The target was TRAF-interacting protein with FHA domain-containing protein A.

Target sequence: MSGFEDADTEETLTCFQVTVYHPNQEHNQVFQTLRFFNRERLSSMEVIKFGRSPNLCHYTFQDKQVSRVQFSLQPFKQFNSSVLSFEIKNLSKKTSLLVGNIELGYLNKMDLPGRCIVRFGEYQFLMEKEDGESLEYFETRFVLAPRSLLEERHYGKPVPENGFSSSTLPTEMDENEY

Starting minibinder: GIVIVSSRELYDSVKIYFERRGDREGFEKIVRWYRLDDDQDFVFDSSVYNDKEDDPDEYILRRVMREIAERRLRR

This is the structural model for those sequences.
């Protein structure tokens, strides 16, 4: 049951899906260098960098408002864990990196939640990790979002959507009840 | 029992482990992989005998932490 075959080829890989959005994505082609829908295998020993510079970053954005290196993901293993973890670090002096509701300044870092929205400037990334068995490799997959990832809810706030629908904006709801 | 080992103590002990074996690359890998250079604590249950870990790096860490725990008892 074990042996070469278990060690070599049949382990599932952690899949790190990144759903990306920018309000000008159709006009400015900021995501043109990303390959959507393909899975890319990466070594867990590499630090994966995102930014404007193709010489410094594995994933690039064609936008001068993006720093040459904007942020990084570093795979690591927590003790007593059988799954791969990731650390996100802001590498930009120009912009803060928002991870959920937590703001990271330059060189600040944190453990990345298994599902969260990461933002800088007008860029939005829904990062979702599906755990796999391998610790040595993982996969990335990019998906383009058709609309803002923030419109369905506001983190930490109740959903303002109520049963009235858009056809009646009476205001008579909770906050403005009369 | 439960043993709490700081990253600093673990770093020092892992360094000795790899120096005795002449394996600087192995040391650098485990330091990076488990972030031993970050300020953190590792929780180890020295009473658990189930050390069938297939991950060779985690096996090394468990072995080193067990040696730390044993050393604390001998003082």
């Amino acid at each position: 049951m074990s042996g070469f075959e278990d060690a070599d080829t049949e382990e599932t890989l952690t899949c790190f899906q990144v759903t990306v959005y920018h309000p000008n994505q159709e006009h400015n082609q900021v995501f043109q260098t990303l390959r959507f829908f393909n899975r890319e295998r990466l070594s867990s020993m590499e630090v994966i960098k995102f930014g404007r510079s193709p010489n410094l970053c594995h994933y690039t954005f064609q936008d001068k408002q993006v720093s040459r290196v904007q942020f990084s993901l570093q795979p690591f293993k927590q003790f007593n864990s059988s799954v791969l973890s990731f650390e996100i670090k802001n590498l930009s002096k120009k912009t803060s990196l928002l991870v959920g509701n937590i703001e990271l300044g330059y060189l600040n870092k944190m453990d990345l939640p298994g599902r969260c929205i990461v933002r800088f400037g007008e860029y939005q990334f829904l990062m979702e990790k599906e755990d796999g068995e391998s610790l040595e490799y993982f996969e990335t997959r990019f998906v383009l979002a058709p609309r803002s990832l923030l419109e369905e809810r506001h983190y930490g706030k109740p959903v303002p959507e109520n049963g009235f629908s858009s056809s009646t904006l009476p205001t008579e709801m909770d906050e403005n009840e009369y | 029992g439960i043993v709490i080992v700081s990253s600093r103590e673990l770093y020092d002990s892992v360094k000795i482990y790899f120096e005795r074996r002449g394996d600087r690359e192995g040391f650098e890998k485990i330091v990076r992989w488990y972030r031993l250079d970050d300020d953190q604590d590792f929780v180890f249950d020295s009473s658990v005998y189930n050390d069938k870990e297939d991950d060779p790096d985690e096996y090394i860490l468990r072995r080193v932490m067990r040696e730390i725990a044993e050393r604390r008892l001998r003082r």

All structures and binding effects here were computed, and it would take experiments to confirm them.

## Variant 1: R35N/E58D

In the starting binder, loop residue R35 lay against target F76 and formed salt bridges with target E87 and D111. E58, in binder helix 3, paired with target K77, touched F79 and hydrogen-bonded to the N80 backbone.

Shortening both side chains was predicted to diminish binding sharply, so the start remained the working design. The variant could not be placed reliably. Losing the positive charge beside two acidic target residues was one plausible cause.

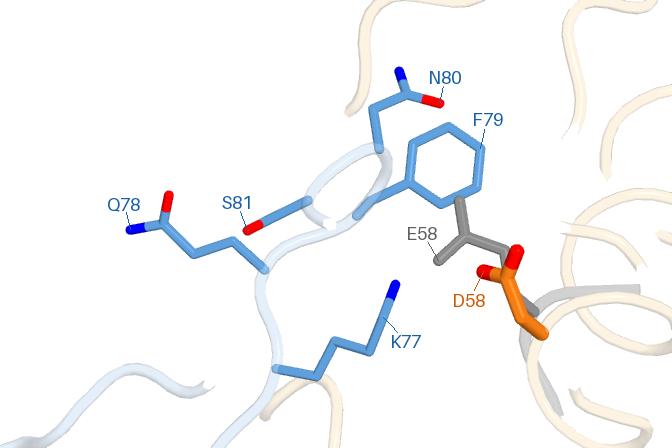
E58D laid onto the earlier pose near target K77, F79 and N80, with the old side chain gray, the new one orange and target residues blue. In every panel, a dashed line is a polar contact in that particular model; some don't hold up in repeat predictions, and the text doesn't count them.

## Variant 2: W33F/M65W

W33, in binder helix 2, spread across target S44, M45, F76, K77, L84 and L135, and shared a backbone hydrogen bond with K77. Binder M65, in helix 3, rested against target F79.

This pair was predicted to diminish binding greatly and was dropped. No dependable complex emerged. A bulky tryptophan may have crowded target F79, though the smaller ring at binder position 33 could also have mattered.

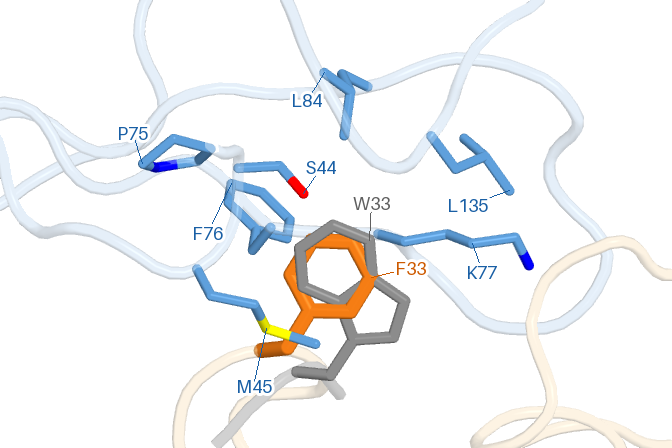
W33F among target S44, M45, F76, K77, L84 and L135.

## Variant 3: W33M/V43F

Here the same broadly engaged tryptophan became methionine, while V43, in binder strand 2, became phenylalanine. That valine had only grazed target F79 and N80.

Together the edits were predicted to boost binding, and this became the working design. M33 kept contact with target S44, F76 and K77, along with the backbone hydrogen bond, and F43 still only brushed the target. Flexible methionine may have settled more easily into the site, but the contacts did not explain the gain or show which edit earned it.

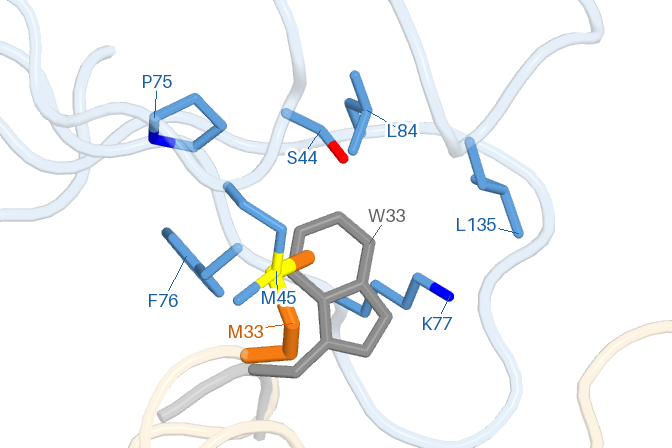
W33M with target S44, M45, F76, K77, L84 and L135.

## Variant 4: M33R/F44E

Next came charges at two binder positions: M33, which lay against target S44, F76 and K77, and F44 in strand 2, which skimmed target F79.

The predicted effect was to diminish binding severely, and neither edit was kept. With no trustworthy placement to inspect, a reasonable guess was that charged groups were costly to bury where nonpolar ones had been, especially an arginine beside target K77.

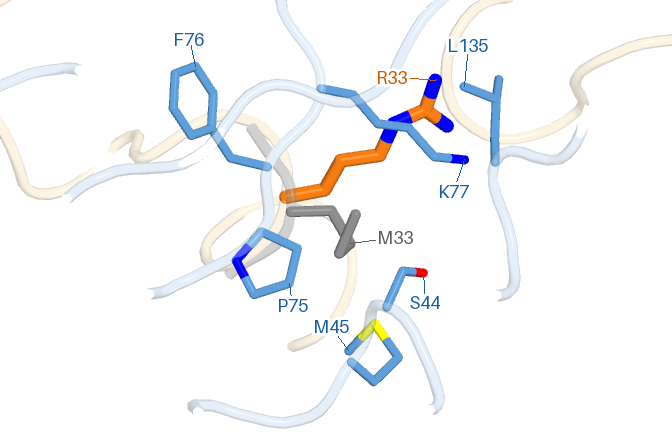
M33R laid onto the earlier pose near target S44, F76 and K77.

## Variant 5: R62L/M65N

Both of these helix 3 residues of the binder leaned on target F79, and R62 also hydrogen-bonded to target N80.

Replacing them was predicted to diminish binding steeply, so the working design stood. L62 still reached target F79 but made no hydrogen bond, N65 had no lasting contact, and binder F42 lost its hold on F79 too. The polar asparagine probably weakened the nonpolar cluster around that ring, and the missing hydrogen bond may have added to the cost.

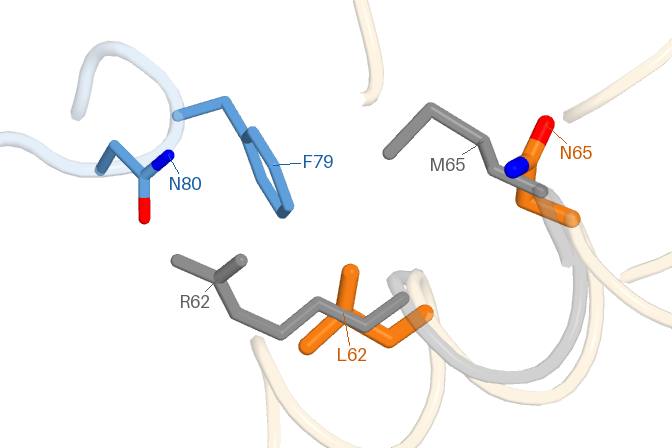
R62L/M65N beside target F79 and N80.

## Variant 6: R32Y/R62L

R32, in binder helix 2, hydrogen-bonded to the target backbone at S44, M45 and P75 and lay along M45 and Q74. Its edit came with leucine again replacing R62, the neighbor of target F79 and N80.

The variant was predicted to diminish binding heavily and was set aside, its position on the target uncertain. Arginine can donate hydrogen bonds to several backbone carbonyls at once, which tyrosine cannot. That likely mattered, although R62L could have shared the blame.

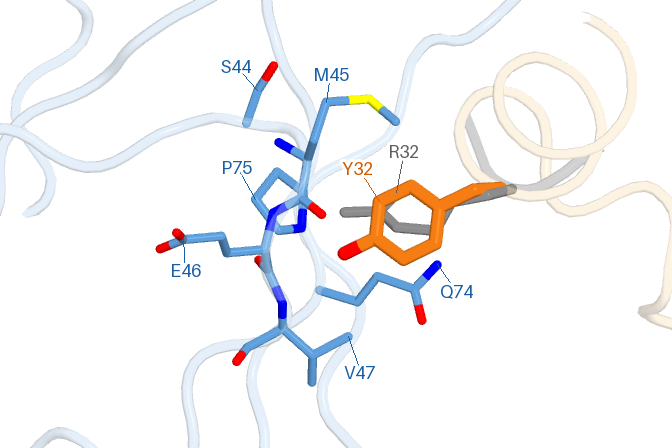
R32Y near target S44, M45, Q74 and P75.

## Variant 7: R32V/M33V

Valines now replaced binder R32, with its bonds to the target backbone, and M33, which touched target S44, F76 and K77.

These edits were predicted to diminish binding drastically and were discarded. No convincing bound arrangement appeared. Valine is short, has no side-chain hydrogen-bond donor and suits helices poorly, so the pair may have both emptied the site and unsettled binder helix 2.

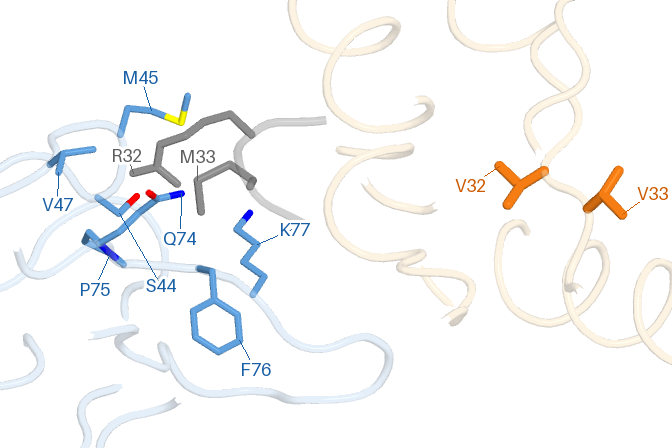
R32V/M33V laid onto the earlier pose near target S44, M45, P75, F76 and K77.

## Variant 8: Y34W/E58L

In the working design, Y34 of helix 2 sat against target K77 and F79. Binder E58 touched target F79 and hydrogen-bonded to the N80 backbone.

The combination was predicted to diminish binding by a wide margin and went no further. W34 added target Q78 to its contacts, while L58 kept F79 but lost the hydrogen bond. Binder R32 also rearranged, gaining a backbone bond to target Q74 but losing its bonds to S44 and P75 and its packing against M45. The extra contact apparently did not repay the disturbed polar network.

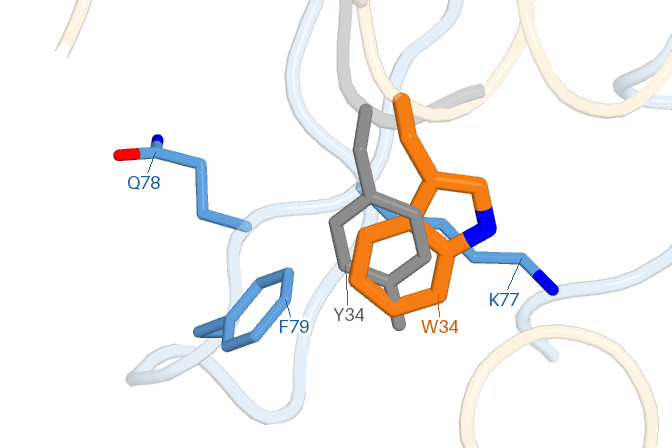
Y34W against target K77, Q78 and F79.

## Variant 9: K52L/L61P

Binder loop residue K52 made only a glancing contact with target N80, whereas L61, in helix 3, pressed against target F79.

This variant was predicted to diminish binding strongly and was not retained. Neither new residue held a contact, and the binder shifted. Its R32 lost the bonds to target S44 and P75, and its M33 left S44. Proline probably distorted helix 3, with effects across the interface.

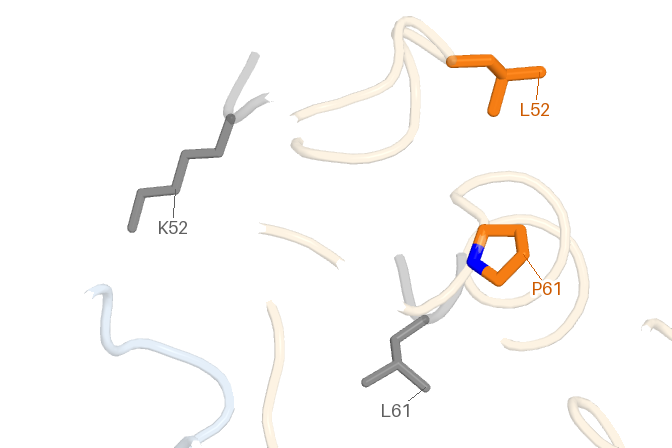
L61P/K52L, with the old binder laid onto the new pose and no target residue near enough to draw.

## Variant 10: R35G/L61R

These edits removed the binder side chain that touched target F76 and bridged to E87 and D111, and put arginine where L61 met target F79.

They were predicted to diminish binding greatly, leaving the working design as it was. The complex could not be modelled with confidence. Lost salt bridges, a looser loop and a charge in the nonpolar cluster were all plausible causes.

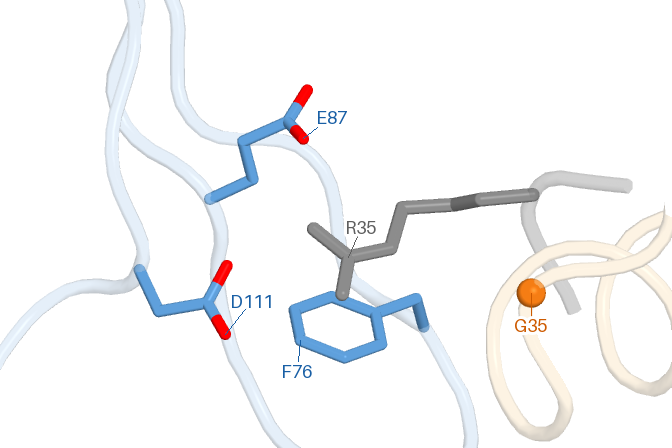
R35G laid onto the earlier pose beside target F76, E87 and D111.

## Variant 11: D55G/E58L

Binder loop residue D55 formed a salt bridge with target K77, while binder E58 engaged target F79 and the N80 backbone.

Removing both acids was predicted to diminish binding sharply, and the edits were abandoned. No reliable placement was found, perhaps because neither glycine nor leucine could replace those polar links.

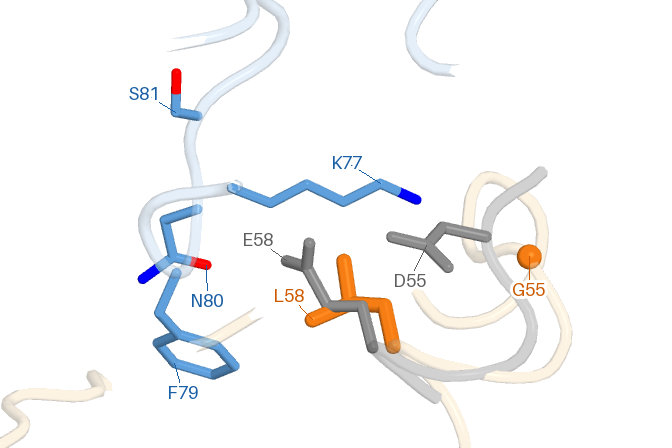
D55G/E58L laid onto the earlier pose near target K77, F79 and N80.

## Variant 12: E58Q/Y59E

This time binder E58, still engaging target F79 and the N80 backbone, became glutamine. Its neighbor Y59, which had no consistent target contact, became glutamate.

The pair was predicted to boost binding and entered the working design. Q58 stayed against target F79 and hydrogen-bonded to the backbone of both N80 and S81, while E59 remained out of contact. Glutamine has glutamate's reach but can donate hydrogen bonds as well as accept them, which may have suited this target loop. Its effect was not separated from that of Y59E.

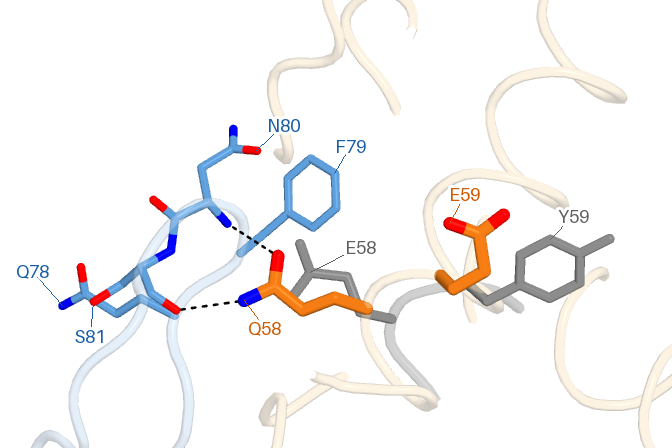
E58Q/Y59E with target Q78, F79, N80 and S81.

## Variant 13: V14L/D54P

Neither V14, in binder helix 1, nor D54, in a binder loop, had a stable contact with the target.

Editing them was predicted to boost binding, and both edits were carried forward. The new residues made no lasting contact either, so any explanation was indirect. Leucine might have filled out the binder's core, or proline might have stiffened the loop carrying D55.

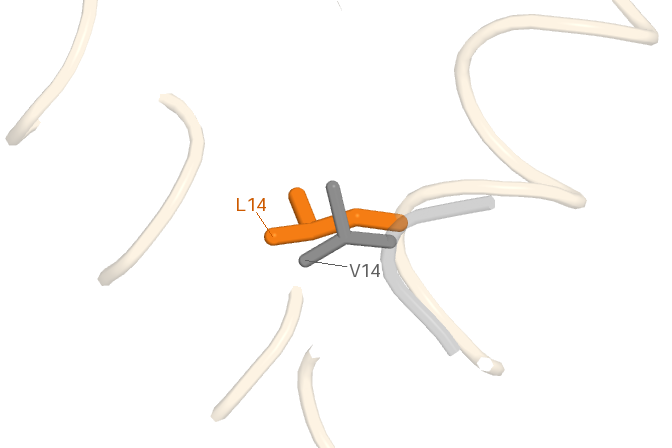
V14L, with no target residue close enough to draw.

## Variant 14: K29S/D57L

K29, in binder helix 2, lay against target M45 and formed a salt bridge with E136, though it was also near the like charge of target K77. Binder D57, in helix 3, paired with that same K77.

The edits were predicted to diminish binding severely and were rejected. S29 scarcely reached target M45, L57 held no contact, and the binder moved, its R32 losing contacts with target E46 and Q74. Losing the salt bridges probably outweighed any relief from repulsion.

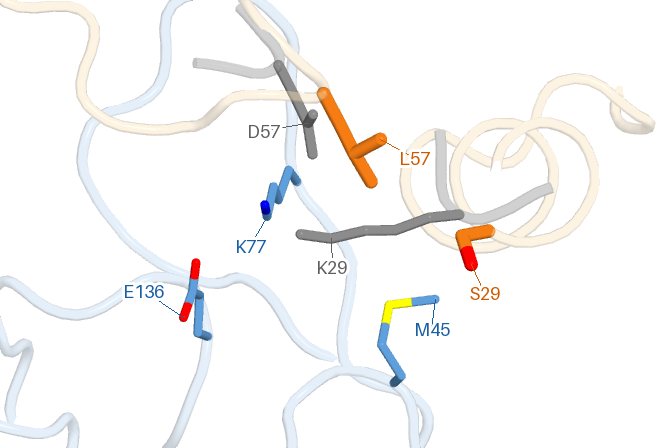
K29S/D57L near target M45, K77 and E136.

## Variant 15: S7A/S46P

These two binder serines, one in helix 1 and one in a loop, had no persistent target contacts.

Replacing them was predicted to leave binding essentially unchanged, so the working design was retained. The new residues also stayed out of contact, and the fold presumably tolerated them.

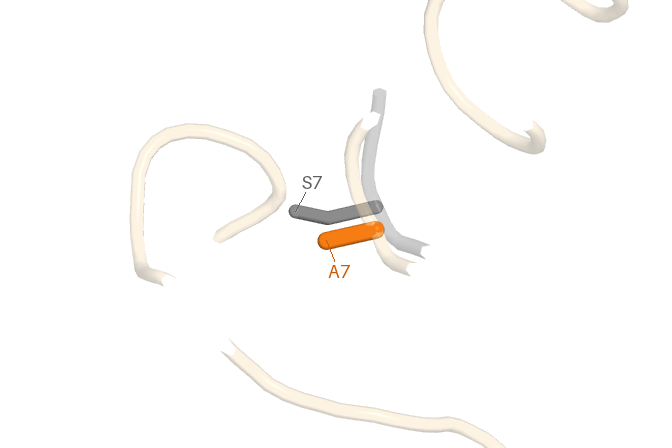
S7A, with no target residue within drawing range.

## The resulting design

The best design was variant 13, carrying V14L/W33M/V43F/D54P/E58Q/Y59E. Together, these edits were predicted to boost binding greatly over the start, in a confidently modelled complex.

Final sequence: GIVIVSSRELYDSLKIYFERRGDREGFEKIVRMYRLDDDQDFFFDSSVYNDKEPDPDQEILRRVMREIAERRLRR

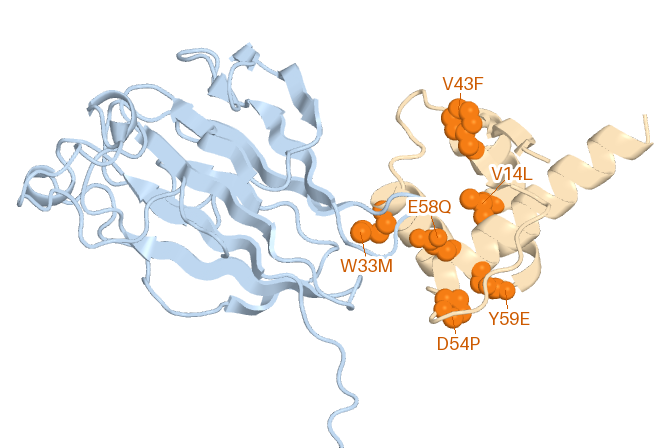
The whole final complex, with the target pale blue, the binder pale orange and side chains that differ from the start as orange spheres.

The predictions favored a nonpolar cradle around target F79, built from binder Y34, F42, F44, L61, M65 and the stems of Q58 and R62. They also favored side chains that could hydrogen-bond to the target backbone: arginine at binder position 32, facing target S44 to E46 and P75, and glutamine at 58, facing target Q78 to S81. A flexible, uncharged methionine suited position 33, beside target F76. Complementary charges completed the interface, pairing binder R35 with target E87 and D111, binder D55 and D57 with target K77, binder K29 with target E136, and binder D38 with target K109.

Because edits came in pairs, the lessons for single positions remained inferences. With that caution, the predictions argued against removing salt bridges, replacing binder R32, placing leucine at 58 or 62, putting proline within helix 3, or swapping the cradle's nonpolar residues for charged, polar or bulkier ones.